Designing an antibody against a Nitrospirota MerR family regulator

Our target was a MerR family transcriptional regulator from Nitrospirota, possibly just one domain of it: MEDSIPKQLGPKEICGLLNLSHRQLDYWVLIGVVRPILEPHGKKVFKRFTDDDFYFLKEVKALTDEGFLVSKAAQKVRESWSKRIRQNGQEESAK

The starting antibody Fv, with its heavy chain (HC) and light chain (LC) each numbered sequentially, was: VH: QVQLVQSGAEVKKPGSSVKVSCKASGYDFNRGGTNWVRQAPGQGLEWMGRVSAFLGTADYAEKFKKRVTITADKSTSTAYMELSSLRSEDTAVYYCARALLPRSPFAYWGQGTLVTVSS VL: EIVLTQSPDFQSVTPKEKVTITCSANSALEEVYWYQQKPDQSPKLWVHGTSNLISGVPSRFSGSGSGTDFTLTINSLEAEDAATYYCHHEKNGRHTFGGGTKVEIK

The predicted pose of the binder on its target:
């Protein structure tokens, strides 16, 4: 199996990899679930997603497939990741 | 346990290039990018760029874009930063760093690699 | 394009006194991160999401702020808190650090 991962992640690649419609992705960008990198080319602005965005959206998609509304799904994913960041070091004793 | 282990200190002449390595372990190398941050003696932190092992692509700070190449080798879980046309003001400690999660701060840092550029 | 200006550059503070470090941005930010760095060491993530202390960070530290103005506070300075502190922000795939604030024990 050859590696089919694209060199760049535009809206088309994200939609294909995550089985999202363009309307879903546009809505998720609009409501702030994800903030793509904006690359101007003349008067047009192209959206580019990072690998971090891909993994975040993958988790959000999994929760929406389970029936969560996207805003709730995104909240849950962010809370989960925030807790992992807070747990990065050893937990200090409560005093 | 996530670790980022960098190559050793280097002394370079002006006009030459340096390539610093950063070997990752304890984490899925394809998940999240490897960032490079430098710090000149007595100075602050300066982001240079980022490479995605997953995508095989890099993003660069505008200041460094013409002189830096940042790459990743999936087979060895190692990121590289190569800075060319070295000048004395490039003398700095070079760090690799990783965010664990997207849109998150750099939770893991390498030990730093001192690069000294002197004539 | 985002510029983070830290103030002050340097503070020498009597033990047990309050330390206030500010990070001001040239445009509104969603959040900032803070790092502590001691001499000859890598930076350590200290605060994320503006106000969330990393595990192991003493409760005498607190982070706050919104919009363009963010603060890291040490309510009662201890000897081990002497270090340089940096704020950090990411926008549009680019990362910016403040210039740093060096805190010393007087």

Every structure and outcome here was predicted by computation, and none was measured in an assay.

We began with HC L55M + HC R103T + LC S55L. HC Leu55 lay against the target's Leu9 and Asp51, HC Arg103 bonded to its Asp53 and Arg35 backbone, and LC Ser55 touched its Gln90. The complex was predicted to be far looser than with the incumbent, our best design so far. No reliable pose emerged, leaving the cause unclear.

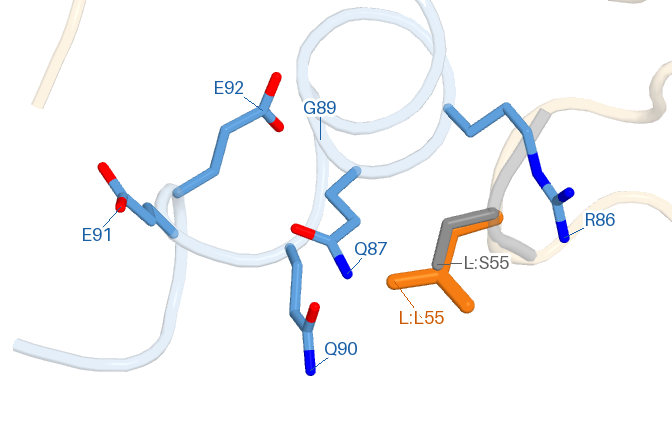
LC S55L near target Arg86, Gly89 and Gln90, with the old side chain gray, the new one orange and target residues blue. The close-ups each come from a single predicted structure, whose polar contacts are dashed; the text follows the consensus of the predictions, so the two can differ.

Next came HC R50L, replacing an arginine that formed salt bridges with the target's Asp51 and Asp52. The model had this variant binding worse. The leucine made no lasting contact, and the likely cost was the loss of a positive charge facing an acidic patch.

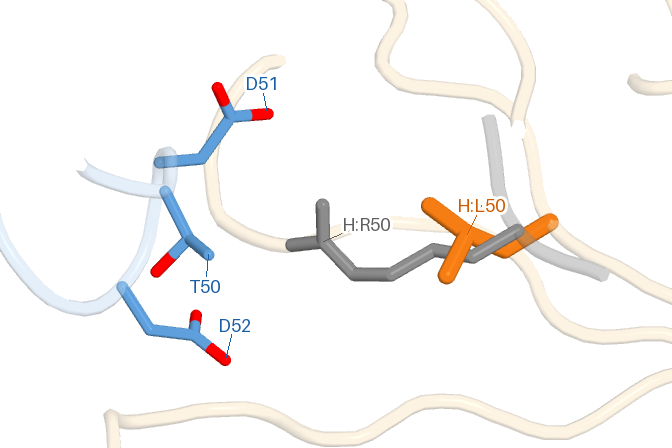
HC R50L beside target Thr50, Asp51 and Asp52.

HC R103K + LC S55N + LC N92G revisited HC Arg103 and LC Ser55, and removed an asparagine touching the target's Ile37 and Leu38 backbone. Predicted affinity stayed about level, so the incumbent remained. The lysine lost hold and the glycine only grazed the target, but LC Asn55 made a backbone hydrogen bond with target Arg86. Gains may have offset losses.

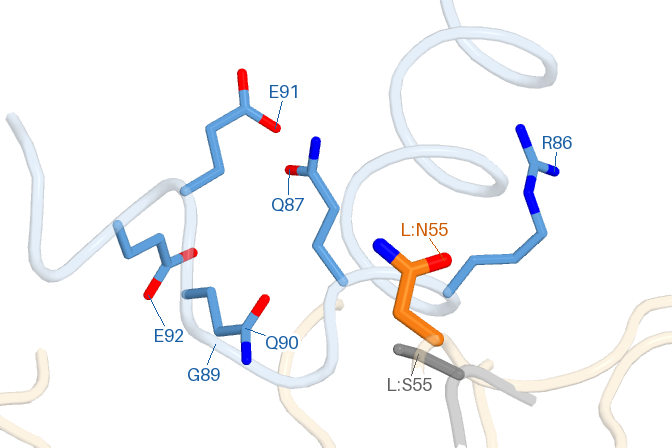
LC S55N near target Arg86, Gln87 and Gln90.

In LC L53E + LC S55Y, the old leucine brushed the target's Arg86 and the serine met its Gln90. Grafting these on left the modelled grip essentially unchanged. The tyrosine rested on both target residues and bonded to Arg86 through the backbone, while the glutamate stayed marginal. This edge seemed tolerant but unrewarding.

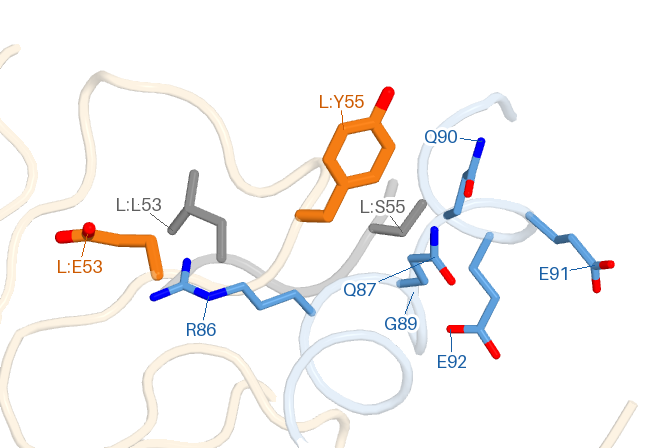
LC L53E + LC S55Y near target Arg86 and Gln90.

Then HC R103I, on its own, replaced the arginine linked to the target's Asp53 and Arg35. The predicted result was a loss of binding. Isoleucine settled against target Asp52 and Phe56, and LC Glu90 came near the like-charged Asp52. Perhaps this small branched side chain packed too little to repay the lost polar bonds.

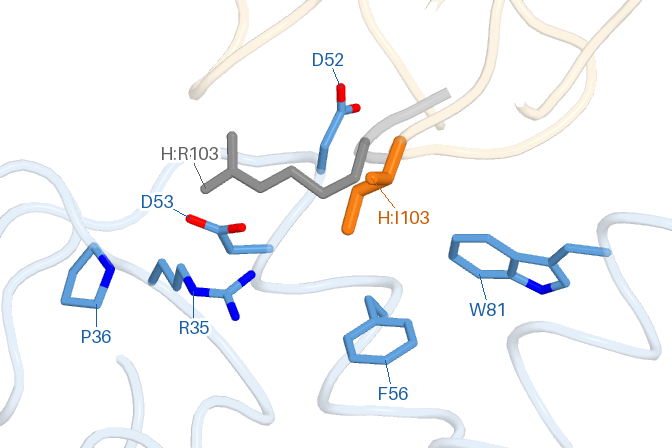
HC R103I among target Arg35, Asp52, Asp53 and Phe56.

Now consider HC N30I + HC R31L + LC N92W. HC Asn30 skimmed the target's Asp51 and Tyr55, HC Arg31 lay on its Tyr55 and paired with its Glu59, and LC Asn92 met its Ile37 and Leu38. The computed complex was looser than the incumbent's. The pose shifted, and although leucine and tryptophan kept the packing, the bonds to target Glu59 and Leu38 vanished. Those losses plausibly contributed.

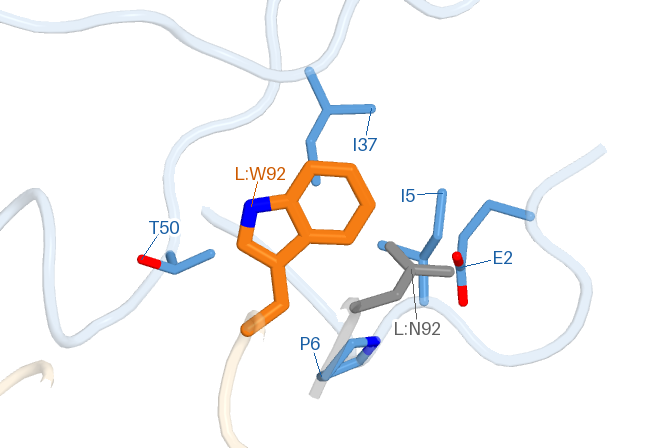
LC N92W near target Ile37 and Thr50, with the old binder laid onto the new pose.

HC R31Y + HC L101N + LC I54A changed that same arginine, a leucine resting on the target's Trp81 and Ile85, and an isoleucine also on its Ile85. This variant was expected to bind far worse. It had no trustworthy pose to inspect, though stripping hydrophobic cover from Ile85 was one possible cause.

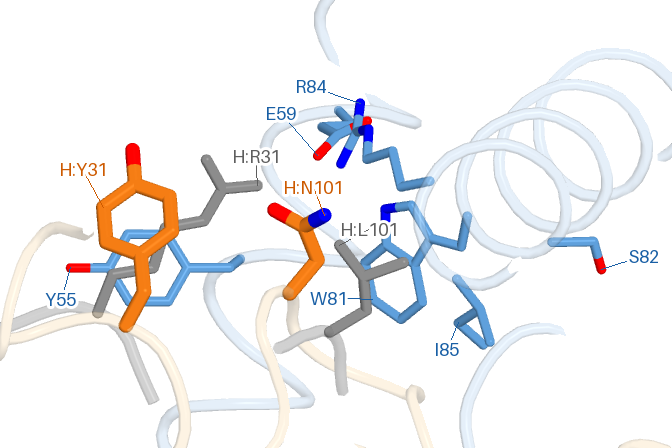
HC R31Y + HC L101N near target Tyr55, Glu59, Trp81 and Ile85.

HC R31Y + HC L101T again altered the partners of the target's Tyr55 and Glu59 and of its Trp81 and Ile85. Predicted affinity rose, and this became the incumbent. In a shifted pose, HC Tyr31 packed on target Tyr55 and hydrogen-bonded to Glu59, while HC Thr101 met target Trp81 and Arg84. Tyrosine offers both a ring and a hydroxyl, which probably suited this spot, but neither mutation was tested alone. The previous variant's collapse now looked more likely to involve its other mutations.

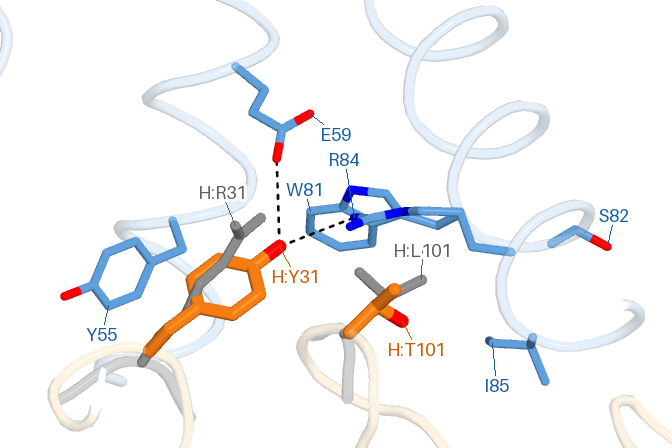
HC R31Y + HC L101T near target Tyr55, Glu59, Trp81 and Arg84.

On that background came HC G32L + HC L55A. The glycine sat lightly by the target's Asp51, Asp52 and Tyr55, and the leucine packed on its Leu9 and Asp51. The modelled grip loosened greatly. The binder moved, the alanine met target Lys7 and the new leucine hardly engaged. HC Tyr31 lost target Glu59, and HC Arg50 lost Asp51. Added bulk at one site, missing bulk at the other, or both may have unseated the loops.

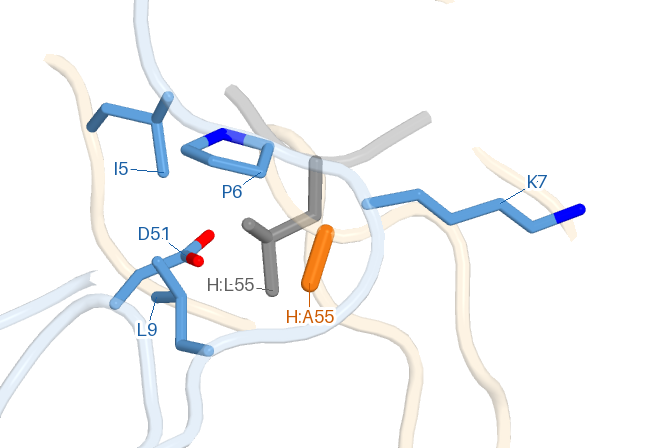
HC L55A near target Lys7, Leu9 and Asp51.

HC R50Q replaced the arginine that still paired with the target's Asp51. The prediction was a large loss of binding. Glutamine found no stable partner, and the pose shifted. With a polar and a hydrophobic replacement both faring badly, the charge itself seemed to matter.

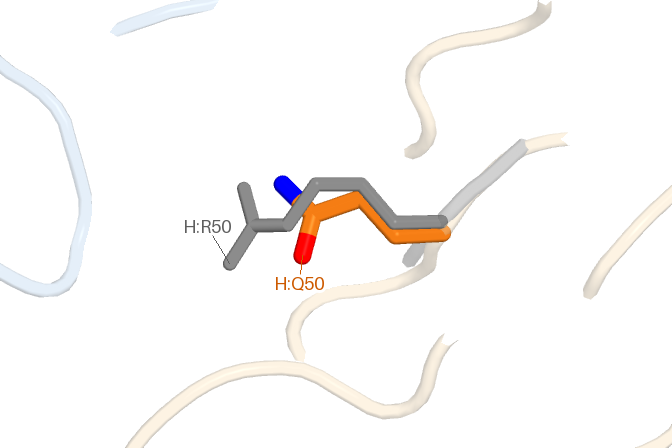
HC R50Q, with the old binder laid onto the new pose and no target residue close enough to draw.

Take HC A58T + HC A99K + HC L100E. Neither alanine had a steady contact, while the leucine lay on the target's Arg84 and Ile85. The complex was predicted to be tighter, giving us a new incumbent. As the pose adjusted, HC Lys99 formed a salt bridge with target Asp52, HC Glu100 packed on Arg84 and bonded to the Gly89 backbone, and HC Thr58 just brushed Pro6. Matching charges to the target probably helped, although the mutations were never separated.

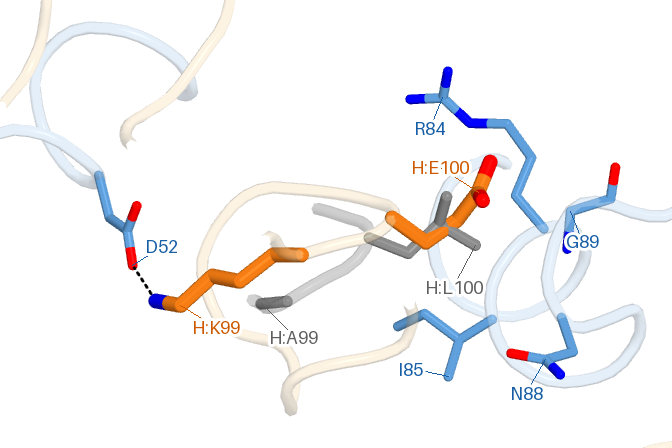
HC A99K + HC L100E near target Asp52, Arg84 and Gly89.

Then we had HC R103F. By now this arginine touched the target's Asp52 and Phe56 and paired with its Asp53, but also sat near its positively charged Arg78. The model had the variant binding better, and it became the incumbent. With some movement of the pose, phenylalanine kept a backbone hydrogen bond to target Asp52 and packed against Asp52, Asp53, Phe56 and Trp81. The ring likely filled this aromatic site while removing a repulsion. Isoleucine had not reached Trp81, though it was tried on an earlier background.

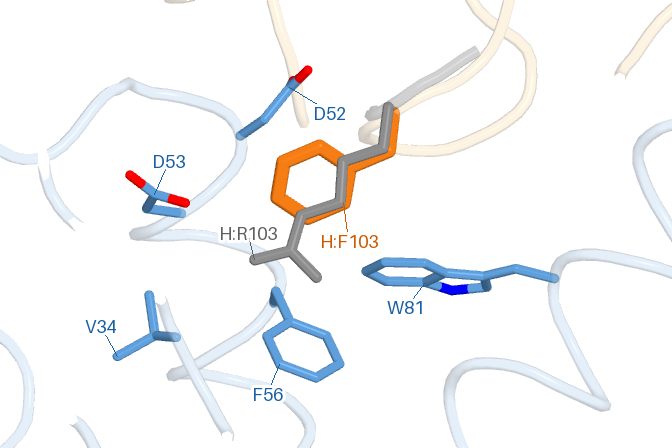
HC R103F among target Asp52, Asp53, Phe56 and Trp81.

In HC T101V + LC I54L, the threonine had touched the target's Trp81 and Arg84, and the isoleucine its Ile85, Gly89 and Gln90. Predicted affinity held roughly steady, and the incumbent stayed. Valine added contact with target Ile85 as leucine drew away from it. Valine has nearly threonine's shape, so the hydroxyl appeared dispensable.

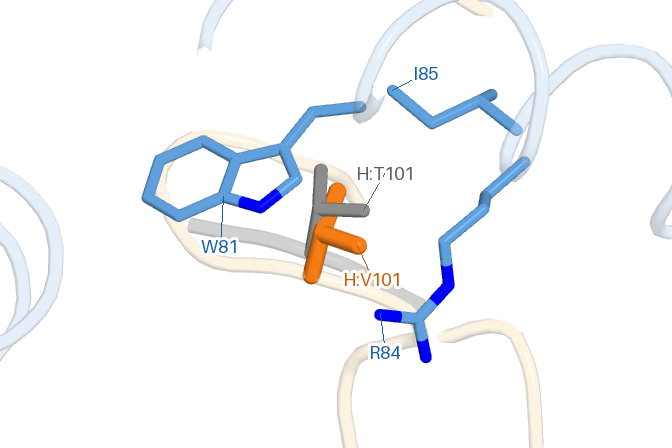
HC T101V beside target Trp81, Arg84 and Ile85.

HC T101I + HC S104Y + LC I54S changed those positions again, along with a serine on the target's Ile85. The computed grip was about the same. The pose shifted, HC Ile101 met target Trp81 and Ile85, HC Tyr104 stayed on Ile85, and LC Ser54 let go. The larger HC side chains may have made up for that loss.

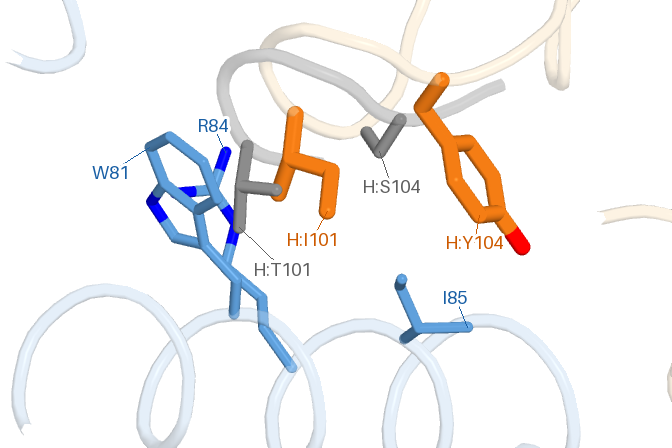
HC T101I + HC S104Y beside target Trp81, Arg84 and Ile85.

HC Y108W + LC I54S replaced a tyrosine that packed on and hydrogen-bonded to the target's Asn88, plus the isoleucine on its Ile85, Gly89 and Gln90. Binding was predicted to weaken. In the altered pose, tryptophan scarcely reached Asn88, serine was again disengaged, and HC Glu100 lost its salt bridge and backbone bond to target Arg84. Because the serine had been tolerated in other company, suspicion fell on the tryptophan, without proof.

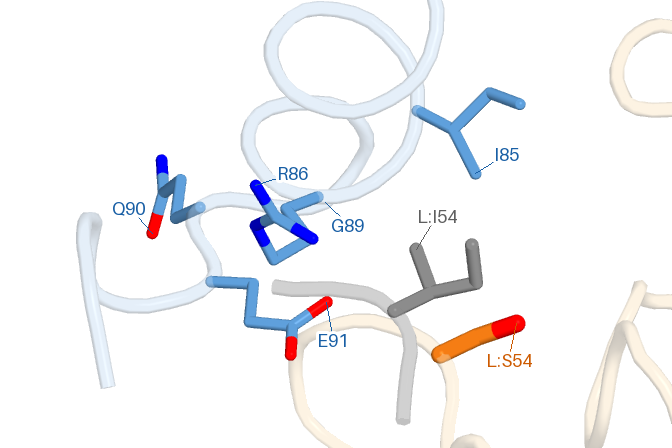
LC I54S near target Ile85, Gly89 and Gln90.

LC I54L alone changed that same contact with the target's Ile85, Gly89 and Gln90. The predicted complex was about as tight as the incumbent's. Leucine packed on target Asn88 instead, suggesting that this loop accepted either shape.

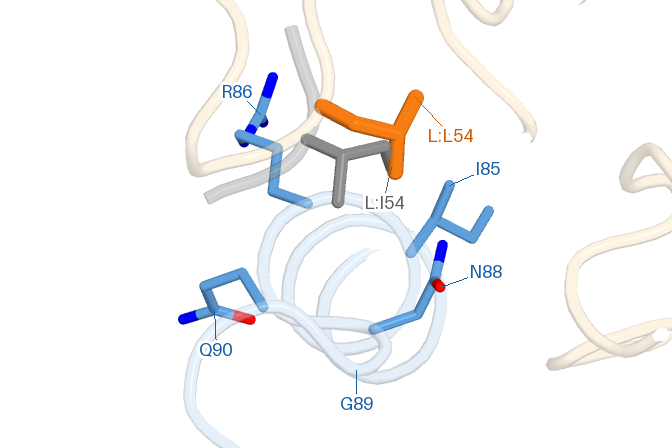
LC I54L near target Ile85, Asn88, Gly89 and Gln90.

The best design therefore carried HC R31Y + HC A58T + HC A99K + HC L100E + HC L101T + HC R103F. It had a confidently modelled interface and was predicted to bind far better than the start: VH: QVQLVQSGAEVKKPGSSVKVSCKASGYDFNYGGTNWVRQAPGQGLEWMGRVSAFLGTTDYAEKFKKRVTITADKSTSTAYMELSSLRSEDTAVYYCARKETPFSPFAYWGQGTLVTVSS VL: EIVLTQSPDFQSVTPKEKVTITCSANSALEEVYWYQQKPDQSPKLWVHGTSNLISGVPSRFSGSGSGTDFTLTINSLEAEDAATYYCHHEKNGRHTFGGGTKVEIK

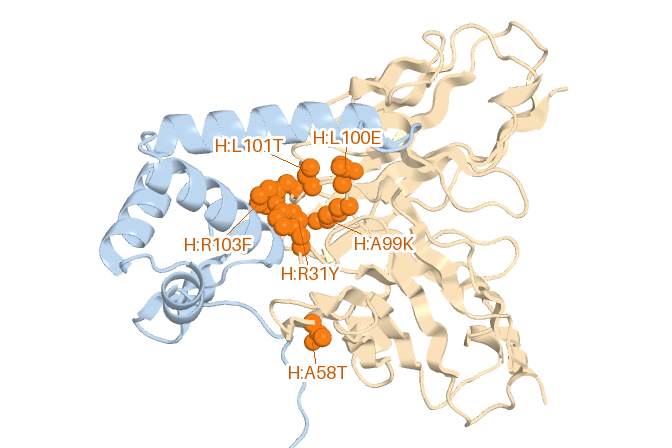
The whole final complex, with the target pale blue, the binder pale orange and side chains that differ from the start as orange spheres.

So what did this target want? The predictions favored an interface carried mainly by the heavy chain, with positive charge facing the acidic patch: HC Arg50 for target Asp51 and HC Lys99 for Asp52. They favored an aromatic ring at HC 103 against target Phe56 and Trp81. Those at HC 50 and HC 103 were the preferences supported by single mutations.

On evidence from combined mutations, they also favored HC Tyr31 for target Tyr55 and Glu59, HC Glu100 for Arg84, and a branched residue such as threonine, valine or isoleucine at HC 101 against Trp81. HC Leu55 on target Leu9 and HC Tyr108 on Asn88 looked worth keeping, while LC 53 to 55 showed tolerance but no gain.

Above all, the predictions argued against neutralizing HC Arg50. They also disfavored isoleucine at HC 103, enlarging HC Gly32 while shrinking HC Leu55, and combining asparagine at HC 101 with alanine at LC 54.